The target is a polyketide synthase from a fungus of the leotiomyceta, and the sequence used here may be a single domain of it. Its binding site combines helices and loops, and the binder is a nanobody (VHH) of 122 residues.

Target sequence: MSAPIPVIVCGAMKGMANLVRTKMLPEYDVIYAGYNIAQSKHEVPQIISGNPPPPVSLHTQLGSNDFTVPPRAIITGGGYSEEMFQELYQDCIKACGSKENIPVPFFRASREITTRLAAEGNGPVPSSSEYPAAITERLKNKLKEAGIGPGIEGHGTGSNGEISFF

Starting nanobody: QVQLQESGGGLVQAGGSLRLSCAASGRTGWIYRMGWFRQAPGKEREFVAAVDLFSGSTYNADSVKGRFTISRDNAKNTVSLQMNSLKPEDTAVYYCAAGVFDSGPVDEYQYWGQGTQVTVSS

Computed backbone of the complex, before any changes:
Amino acid sequence: MSAPIPVIVCGAMKGMANLVRTKMLPEYDVIYAGYNIAQSKHEVPQIISGNPPPPVSLHTQLGSNDFTVPPRAIITGGGYSEEMFQELYQDCIKACGSKENIPVPFFRASREITTRLAAEGNGPVPSSSEYPAAITERLKNKLKEAGIGPGIEGHGTGSNGEISFF
Amino acid sequence: QVQLQESGGGLVQAGGSLRLSCAASGRTGWIYRMGWFRQAPGKEREFVAAVDLFSGSTYNADSVKGRFTISRDNAKNTVSLQMNSLKPEDTAVYYCAAGVFDSGPVDEYQYWGQGTQVTVSS
Repeated sequence: MSAPIPVIVCGAMKGMANLVRTKMLPEYDVIYAGYNIAQSKHEVPQIISGNPPPPVSLHTQLGSNDFTVPPRAIITGGGYSEEMFQELYQDCIKACGSKENIPVPFFRASREITTRLAAEGNGPVPSSSEYPAAITERLKNKLKEAGIGPGIEGHGTGSNGEISFF
Repeated sequence: QVQLQESGGGLVQAGGSLRLSCAASGRTGWIYRMGWFRQAPGKEREFVAAVDLFSGSTYNADSVKGRFTISRDNAKNTVSLQMNSLKPEDTAVYYCAAGVFDSGPVDEYQYWGQGTQVTVSS
């Protein structure tokens, strides 16, 4: 069995961050599970540019803080507006020097996809207790489609700084 | 998109209890958190309690911990605030608030009720 694939998840809510982190196992280890948008904007660019903050300063996230293995993806939850995402993304570009130097792709939860699935009866609404499991499965499926998954050792590259929706 | 209607406010003697309710209507499937805030005359509005609808996790301000309990109904569109051991300093207008997934910031409450008066007499 392959080691869990390390990923970064950026959210807005502690309860959702904890549920997503738990449900991403065993396939993915959420090494940074943020629940404060402003702090993630500050901290995530440092992590992906190779300068992770000291673990004692990372109060608003729930992950393992094990940055010894580089993350393979950055995920933002449905709580990220376009403006919030672009601020994070631009800070990542700045910290890495260019878009092409960002070592991982970005995956954004799509409110439009959630709305469509709920309207079709094919997915829960966000207020449902089933939503954390459903959004996590959508994320896992999208990661596998992008070549980021168990048994795909080191082949999830080549999409540096690219943005996908799930 | 979301409308909130509070009920259950009123006059009660110190040491008594009240139960506030807040019914949500409209686009309720997109509510991720509901909460109660209160504002006494001349003071800033303050947080009282909240519940995350997707998990059921609850949060209370320190000033009401052990006395107030927020809960949601099986219908998921209604939250209640059970207020026990009421004190004159709990006198305030109590507002229901909802945080909703939309295209804007999600870390705040976007929808508010009109408020319900709670008056605790000594």

Residues are numbered sequentially along each chain, not by an antibody scheme. Every structure here, and every gain or loss, is a computational estimate rather than a measurement.

The site includes the target's loop residues A12 and M13, the helical G15, M16 and L19, the glycines G78 and G79, the helical R111, and a loop from V125 to S129. The nanobody meets it with all three of its binding loops: CDR1 around position 30, CDR2 around 54 and CDR3 around 101. All mutations are in the binder. Each variant is compared with the baseline, the best design so far, which at first is the starting nanobody.

The first variant is G29D+Y32L+L53P. The backbone of G29 hydrogen-bonds to the target's S127, Y32 rests on M13, and L53 lies against S127. The variant comes out behind in the prediction and is dropped. It has no reliable pose, so its contacts cannot be read. Proline restricts the backbone and may distort CDR2, but the mutations cannot be judged separately.

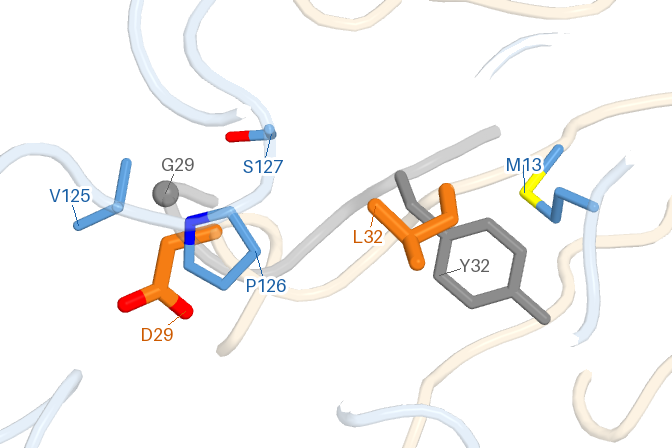
G29D and Y32L near target M13, V125 and S127, with old side chains gray, new ones orange and target residues blue. Each close-up shows one of several predicted models, with close polar atoms joined by dashes; a bond that most other predictions lack is treated as absent in the text.

In W30T+F54L+P105M, W30 starts against target T114, T115 and P126, F54 against M13, G15, M16, L19 and P132, and P105 grazes M84. The modelled interface deteriorates sharply, leaving no dependable pose. Replacing two large aromatic side chains probably removes too much nonpolar surface.

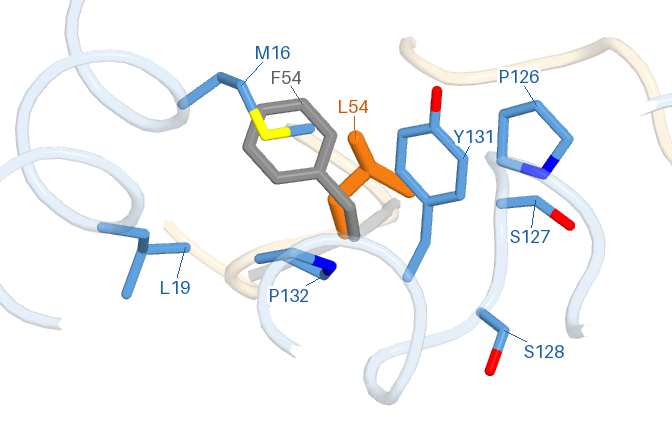
F54L, overlaid on the earlier pose, with target M16, L19 and P132.

L53Y+F101M+G104H changes the leucine on target S127, the phenylalanine on P126 and a glycine with no lasting contact. It is predicted to diminish binding greatly. The binder cannot be placed with confidence, and the cause stays open.

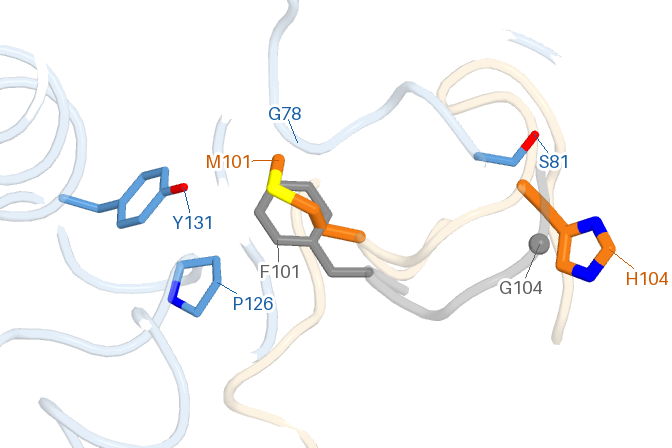
F101M and G104H with target G78, S81, P126 and Y131.

G29D+Y32L+F54Y again alters the residues on target S127 and M13, along with the ring beside M16 and L19. It comes out ahead in the prediction and becomes the baseline. D29 keeps the backbone bonds to S127 and adds contact with V125, L32 reaches P126 as well as M13, and the unchanged F101 gains G79. Y54 keeps the ring's packing and hydrogen-bonds to the backbone of M16. Tyrosine plausibly suits a greasy patch with an accessible backbone group, although the credit is shared. This variant differs from the first only at 53 and 54, which points to the proline, the absent hydroxyl or both for the earlier setback.

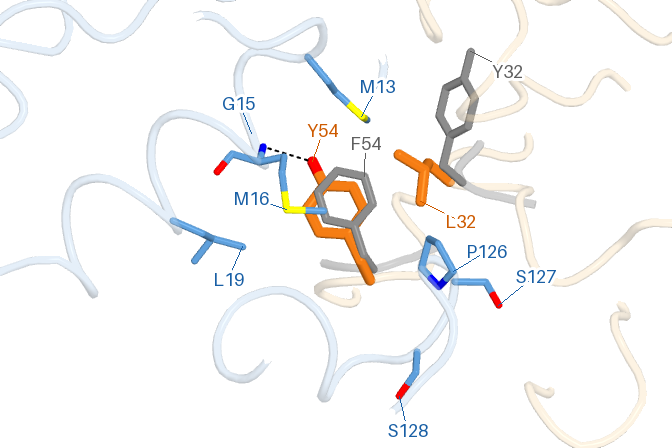
F54Y and Y32L with target M13, M16, L19 and P126.

Next is L53P+F101I+V106P. In the new baseline, L53 skims target S127 and S129, F101 contacts G78, G79, P126 and Y131, and V106 touches M13. The variant falls far behind in the prediction, with no trustworthy pose. L53P recurs from the first variant and is a suspect, though never tested alone.

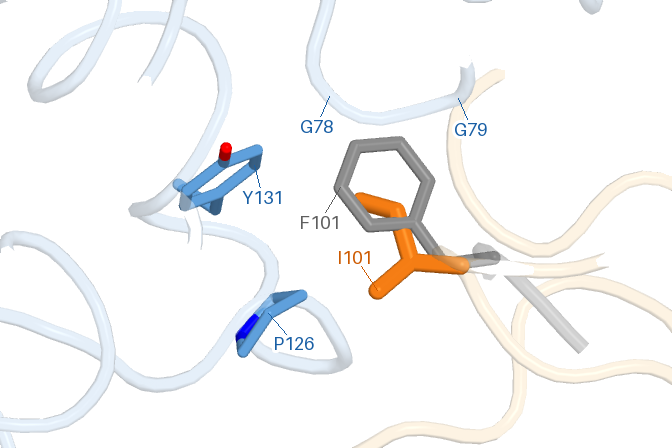
F101I with target G78, G79, P126 and Y131.

W30F+Y54G+V106Y replaces the tryptophan now on target R111, T114 and P126, the tyrosine bonded to M16, and the valine on M13. Predicted binding diminishes steeply, and no clear pose emerges. Glycine supplies neither ring nor hydroxyl, a likely part of the loss.

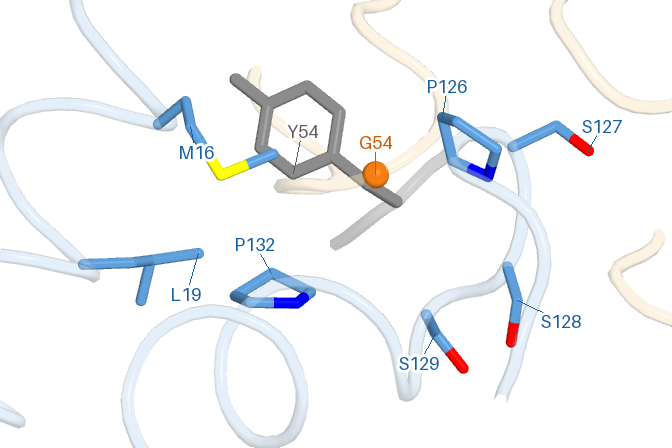
Y54G with target M16, L19, P126 and P132.

I31T+Y54H+G104I pairs a change of the same tyrosine with changes at residues that only brush target S127 and M84. The modelled interface deteriorates greatly. H54 keeps M13, M16 and P132 but loses G15, L19 and the hydrogen bond, and binder F101 leaves P126. T31 still brushes S127, while I104 finds no stable partner. Histidine may be too short and polar to stand in for tyrosine.

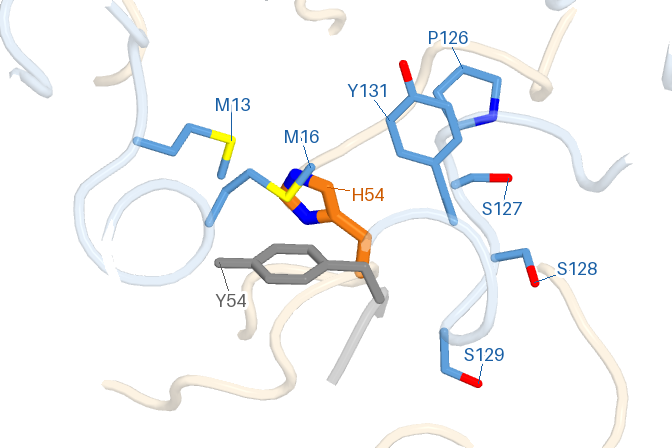
Y54H with target M13, M16, P126 and Y131.

G99L+V100A+V106P lies wholly in CDR3, where G99 and V100 make no steady contact and V106 touches target M13. It is predicted to boost binding and becomes the baseline. P106 sits against A12, I37 and M84, L99 just reaches M13, and A100 has no partner. The backbone of binder F101 gains a hydrogen bond to R111 as D102 loses its contact there. Removing a glycine and adding a proline may steady the loop, with the proline ring fitting a nonpolar patch. V106P also belonged to an earlier rejected variant, so a group's result need not describe each member.

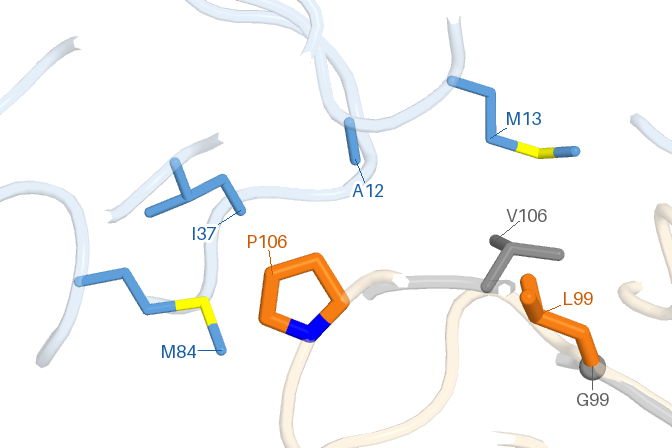
V106P and G99L, with the old binder overlaid on the new pose, beside target A12, M13, I37 and M84.

D29G+L32F+Y54F changes the aspartate on target V125 and S127, the leucine on M13 and P126, and the tyrosine bonded to M16. It comes out far behind in the prediction. G29 keeps the S127 bonds but loses V125, F32 has the same partners as leucine, and F54 packs as before without the hydrogen bond. The lost interactions may contribute, as may a poorer fit of the bulkier F32.

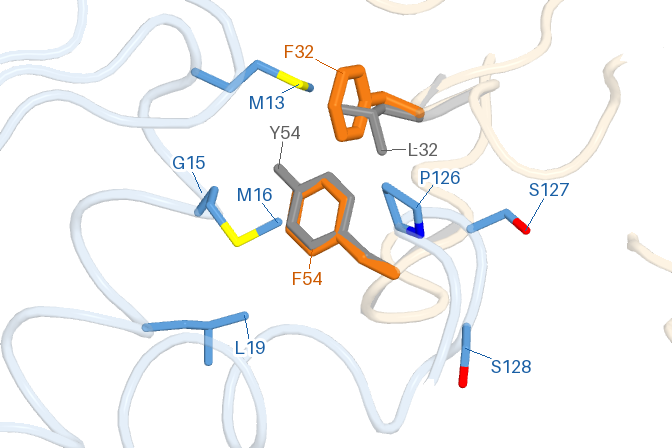
Y54F and L32F with target M13, M16, L19 and P126.

D29L+Y54F+F101G takes the same aspartate and tyrosine, plus the phenylalanine spanning target G78, G79, P126 and Y131 with its backbone bonded to R111. The modelled interface deteriorates. L29 contacts V125 and P126 but gives up the S127 bonds, and F54 lacks the bond to M16. G101 only grazes G78, G79 and R111, while binder D102 regains R111. The added nonpolar contact apparently cannot repay the lost bonds and packing.

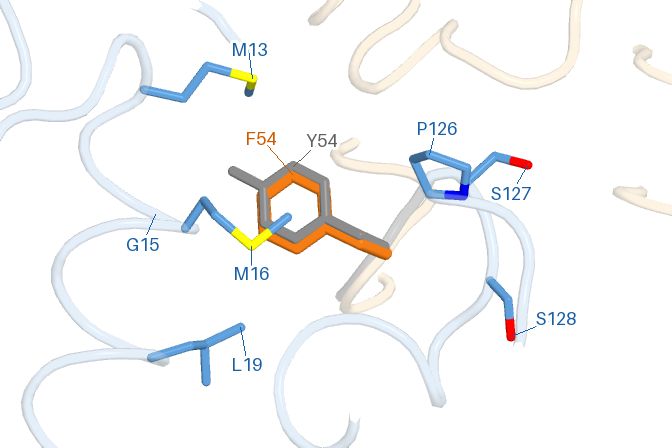
Y54F with target M13, G15, M16 and L19.

F101I alone replaces that same ring on target G78, G79, P126 and Y131. The modelled interface improves, and this variant becomes the baseline. I101 retains only G79 and loses the backbone bond to R111, while binder D102 returns to R111. The gain belongs to this mutation, yet the shorter contact list does not explain it. Perhaps a compact, branched side chain lets the loop settle with the acidic D102 beside the basic R111.

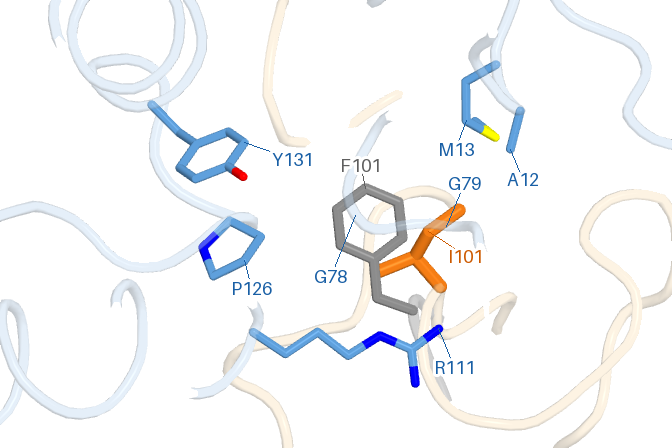
F101I with target G78, G79, R111, P126 and Y131.

In L53I+Y54H+L99R, L53 starts in faint contact with target S127, Y54 is bonded to M16, and L99 now rests on M13. The variant is predicted to diminish binding severely, and its pose is uncertain. Both histidine and charged arginine may be poorly suited to this methionine-rich surface.

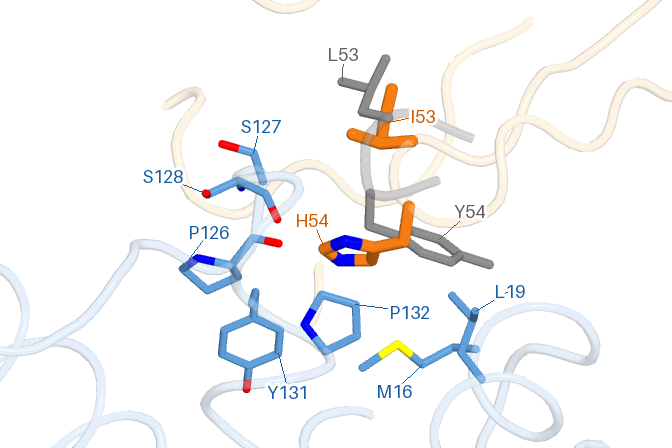
Y54H and L53I with target M16, L19, S127 and P132.

Y54Q+L99P+I101Q changes the residues lying on target M16, M13 and G79, respectively. It lands far behind in the prediction. Q54 touches M16 and Y131 and bonds to the backbone of P126, while P99 and Q101 hold no steady contact. Binder D52, S55 and N74 pick up M13, G15 and S129, but binder R33, D102 and P106 lose M13, R111 and I37. Such widespread change suggests that the binder shifts once its nonpolar anchors are gone.

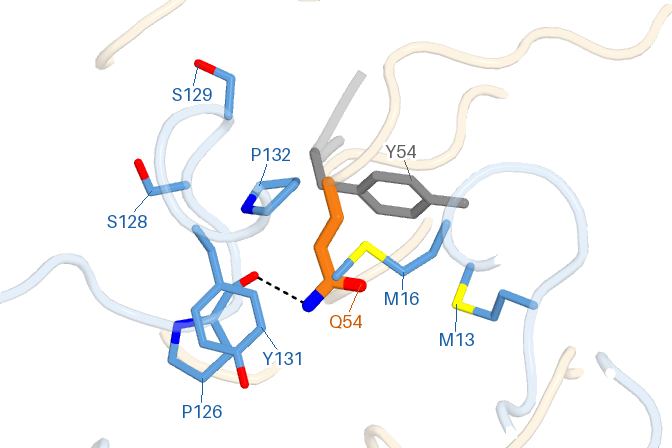
Y54Q with target M13, M16, P126 and Y131.

L32I+Y54F+G104S makes conservative changes to the leucine on target M13 and P126, the tyrosine bonded to M16, and the glycine grazing M84. Predicted binding diminishes. The new residues keep the same neighbours, but the M16 hydrogen bond is gone. Binder I101 trades G79 for P126, and P106 trades A12 for M84. The missing hydroxyl is a plausible cause, though CDR3 contacts change too.

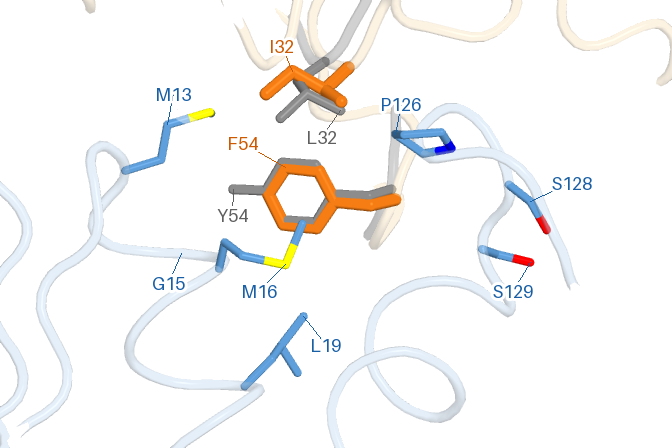
Y54F and L32I with target M13, M16, L19 and P126.

L32F+Y54F+I101F puts phenylalanine in place of the residues on target M13 and P126, on M16, and on G79. The modelled interface deteriorates markedly. F32 adds M16, and F101 contacts G78, G79 and R111, with a backbone bond to R111. However, F54 lacks the M16 bond and binder D102 loses R111. Reversing the favorable F101I probably contributes, and extra contacts again fail to mean a better design.

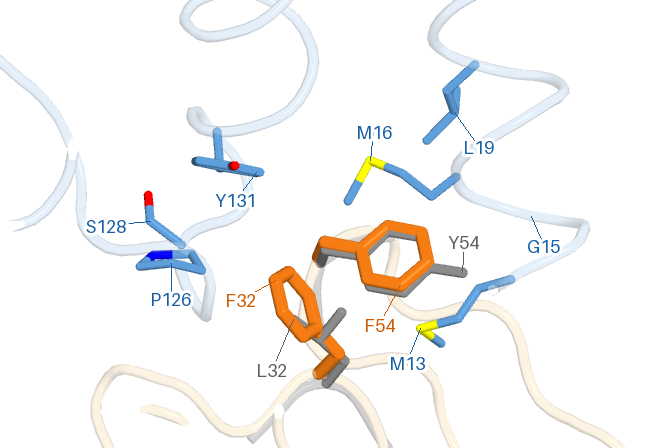
Y54F and L32F with target M13, M16, P126 and Y131.

I101R+D102G+P106L replaces the CDR3 residues on target G79, on R111, and on A12 and I37. It comes out far behind in the prediction. R101 hardly reaches G79, G102 and L106 make no stable contact, and binder L99 loses M13. The loop largely lets go, possibly because it loses the proline's restraint and turns more positive near R111.

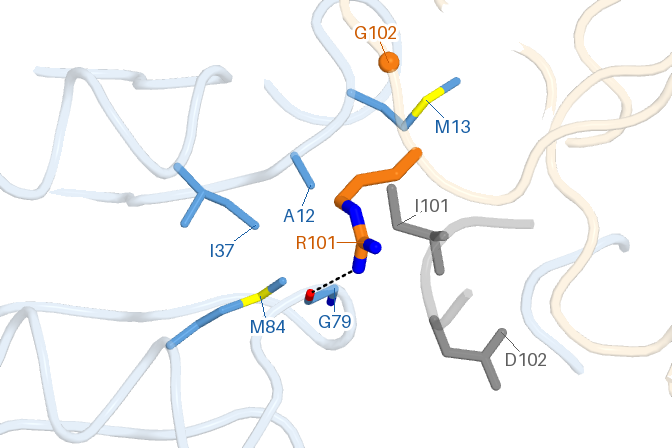
I101R and D102G, with the old binder overlaid on the new pose, beside target A12, M13, I37 and G79.

D29S+L32Q+D102N alters the residues on target V125 and S127, on M13 and P126, and on R111. It is predicted to diminish binding greatly, and no convincing pose is found. Polar glutamine between nonpolar partners and the loss of a negative charge near R111 are both possible causes.

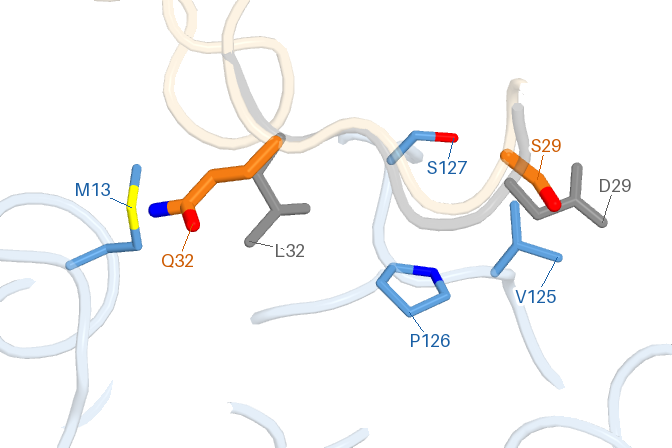
D29S and L32Q, overlaid on the earlier pose, with target M13, V125, P126 and S127.

The best design overall is the baseline reached with F101I, which carries G29D+Y32L+F54Y+G99L+V100A+F101I+V106P. It comes out far ahead of the starting nanobody in the prediction, with a confidently modelled interface.

Final nanobody: QVQLQESGGGLVQAGGSLRLSCAASGRTDWILRMGWFRQAPGKEREFVAAVDLYSGSTYNADSVKGRFTISRDNAKNTVSLQMNSLKPEDTAVYYCAALAIDSGPPDEYQYWGQGTQVTVSS

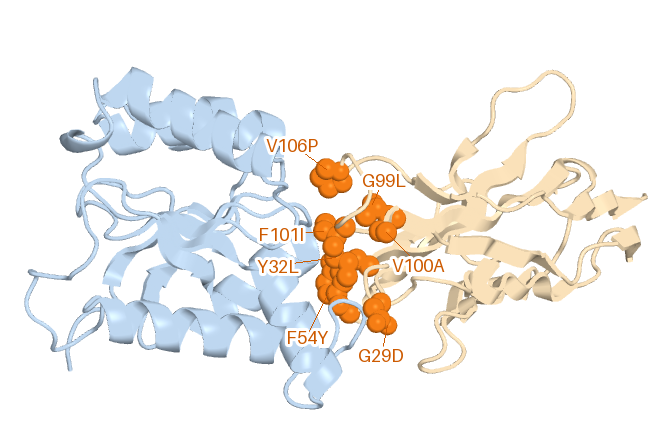
The whole final complex, with the target pale blue, the binder pale orange and side chains that differ from the start shown as orange spheres.

The predictions favor a binder that covers the nonpolar surface around target M13 and M16 and adds a few well-placed polar interactions. At binder position 54 they favor tyrosine, whose ring lies on M13, G15, M16, L19 and P132 while its hydroxyl can bond to the M16 backbone. Every variant that gives up this tyrosine falls behind, although always with other mutations present.

In CDR1, the favored arrangement has D29 against target V125 with its backbone bonded to S127, W30 on R111, T114 and P126, and a medium-sized aliphatic L32 on M13 and P126. Binder R33 also rests on M13. In CDR3, it has L99 on M13, an acidic D102 beside R111, and P106 on A12 and I37. Isoleucine over phenylalanine at 101, next to G79, is the only preference shown by a single mutation.

With the caution that grouped mutations require, the predictions argue against proline at 53, smaller side chains at 30 and 54, phenylalanine at 32, polar or charged replacements at 32, 99 and 101, and removing the acid at 102. They favor side chains that fit this surface over those that merely touch more of it.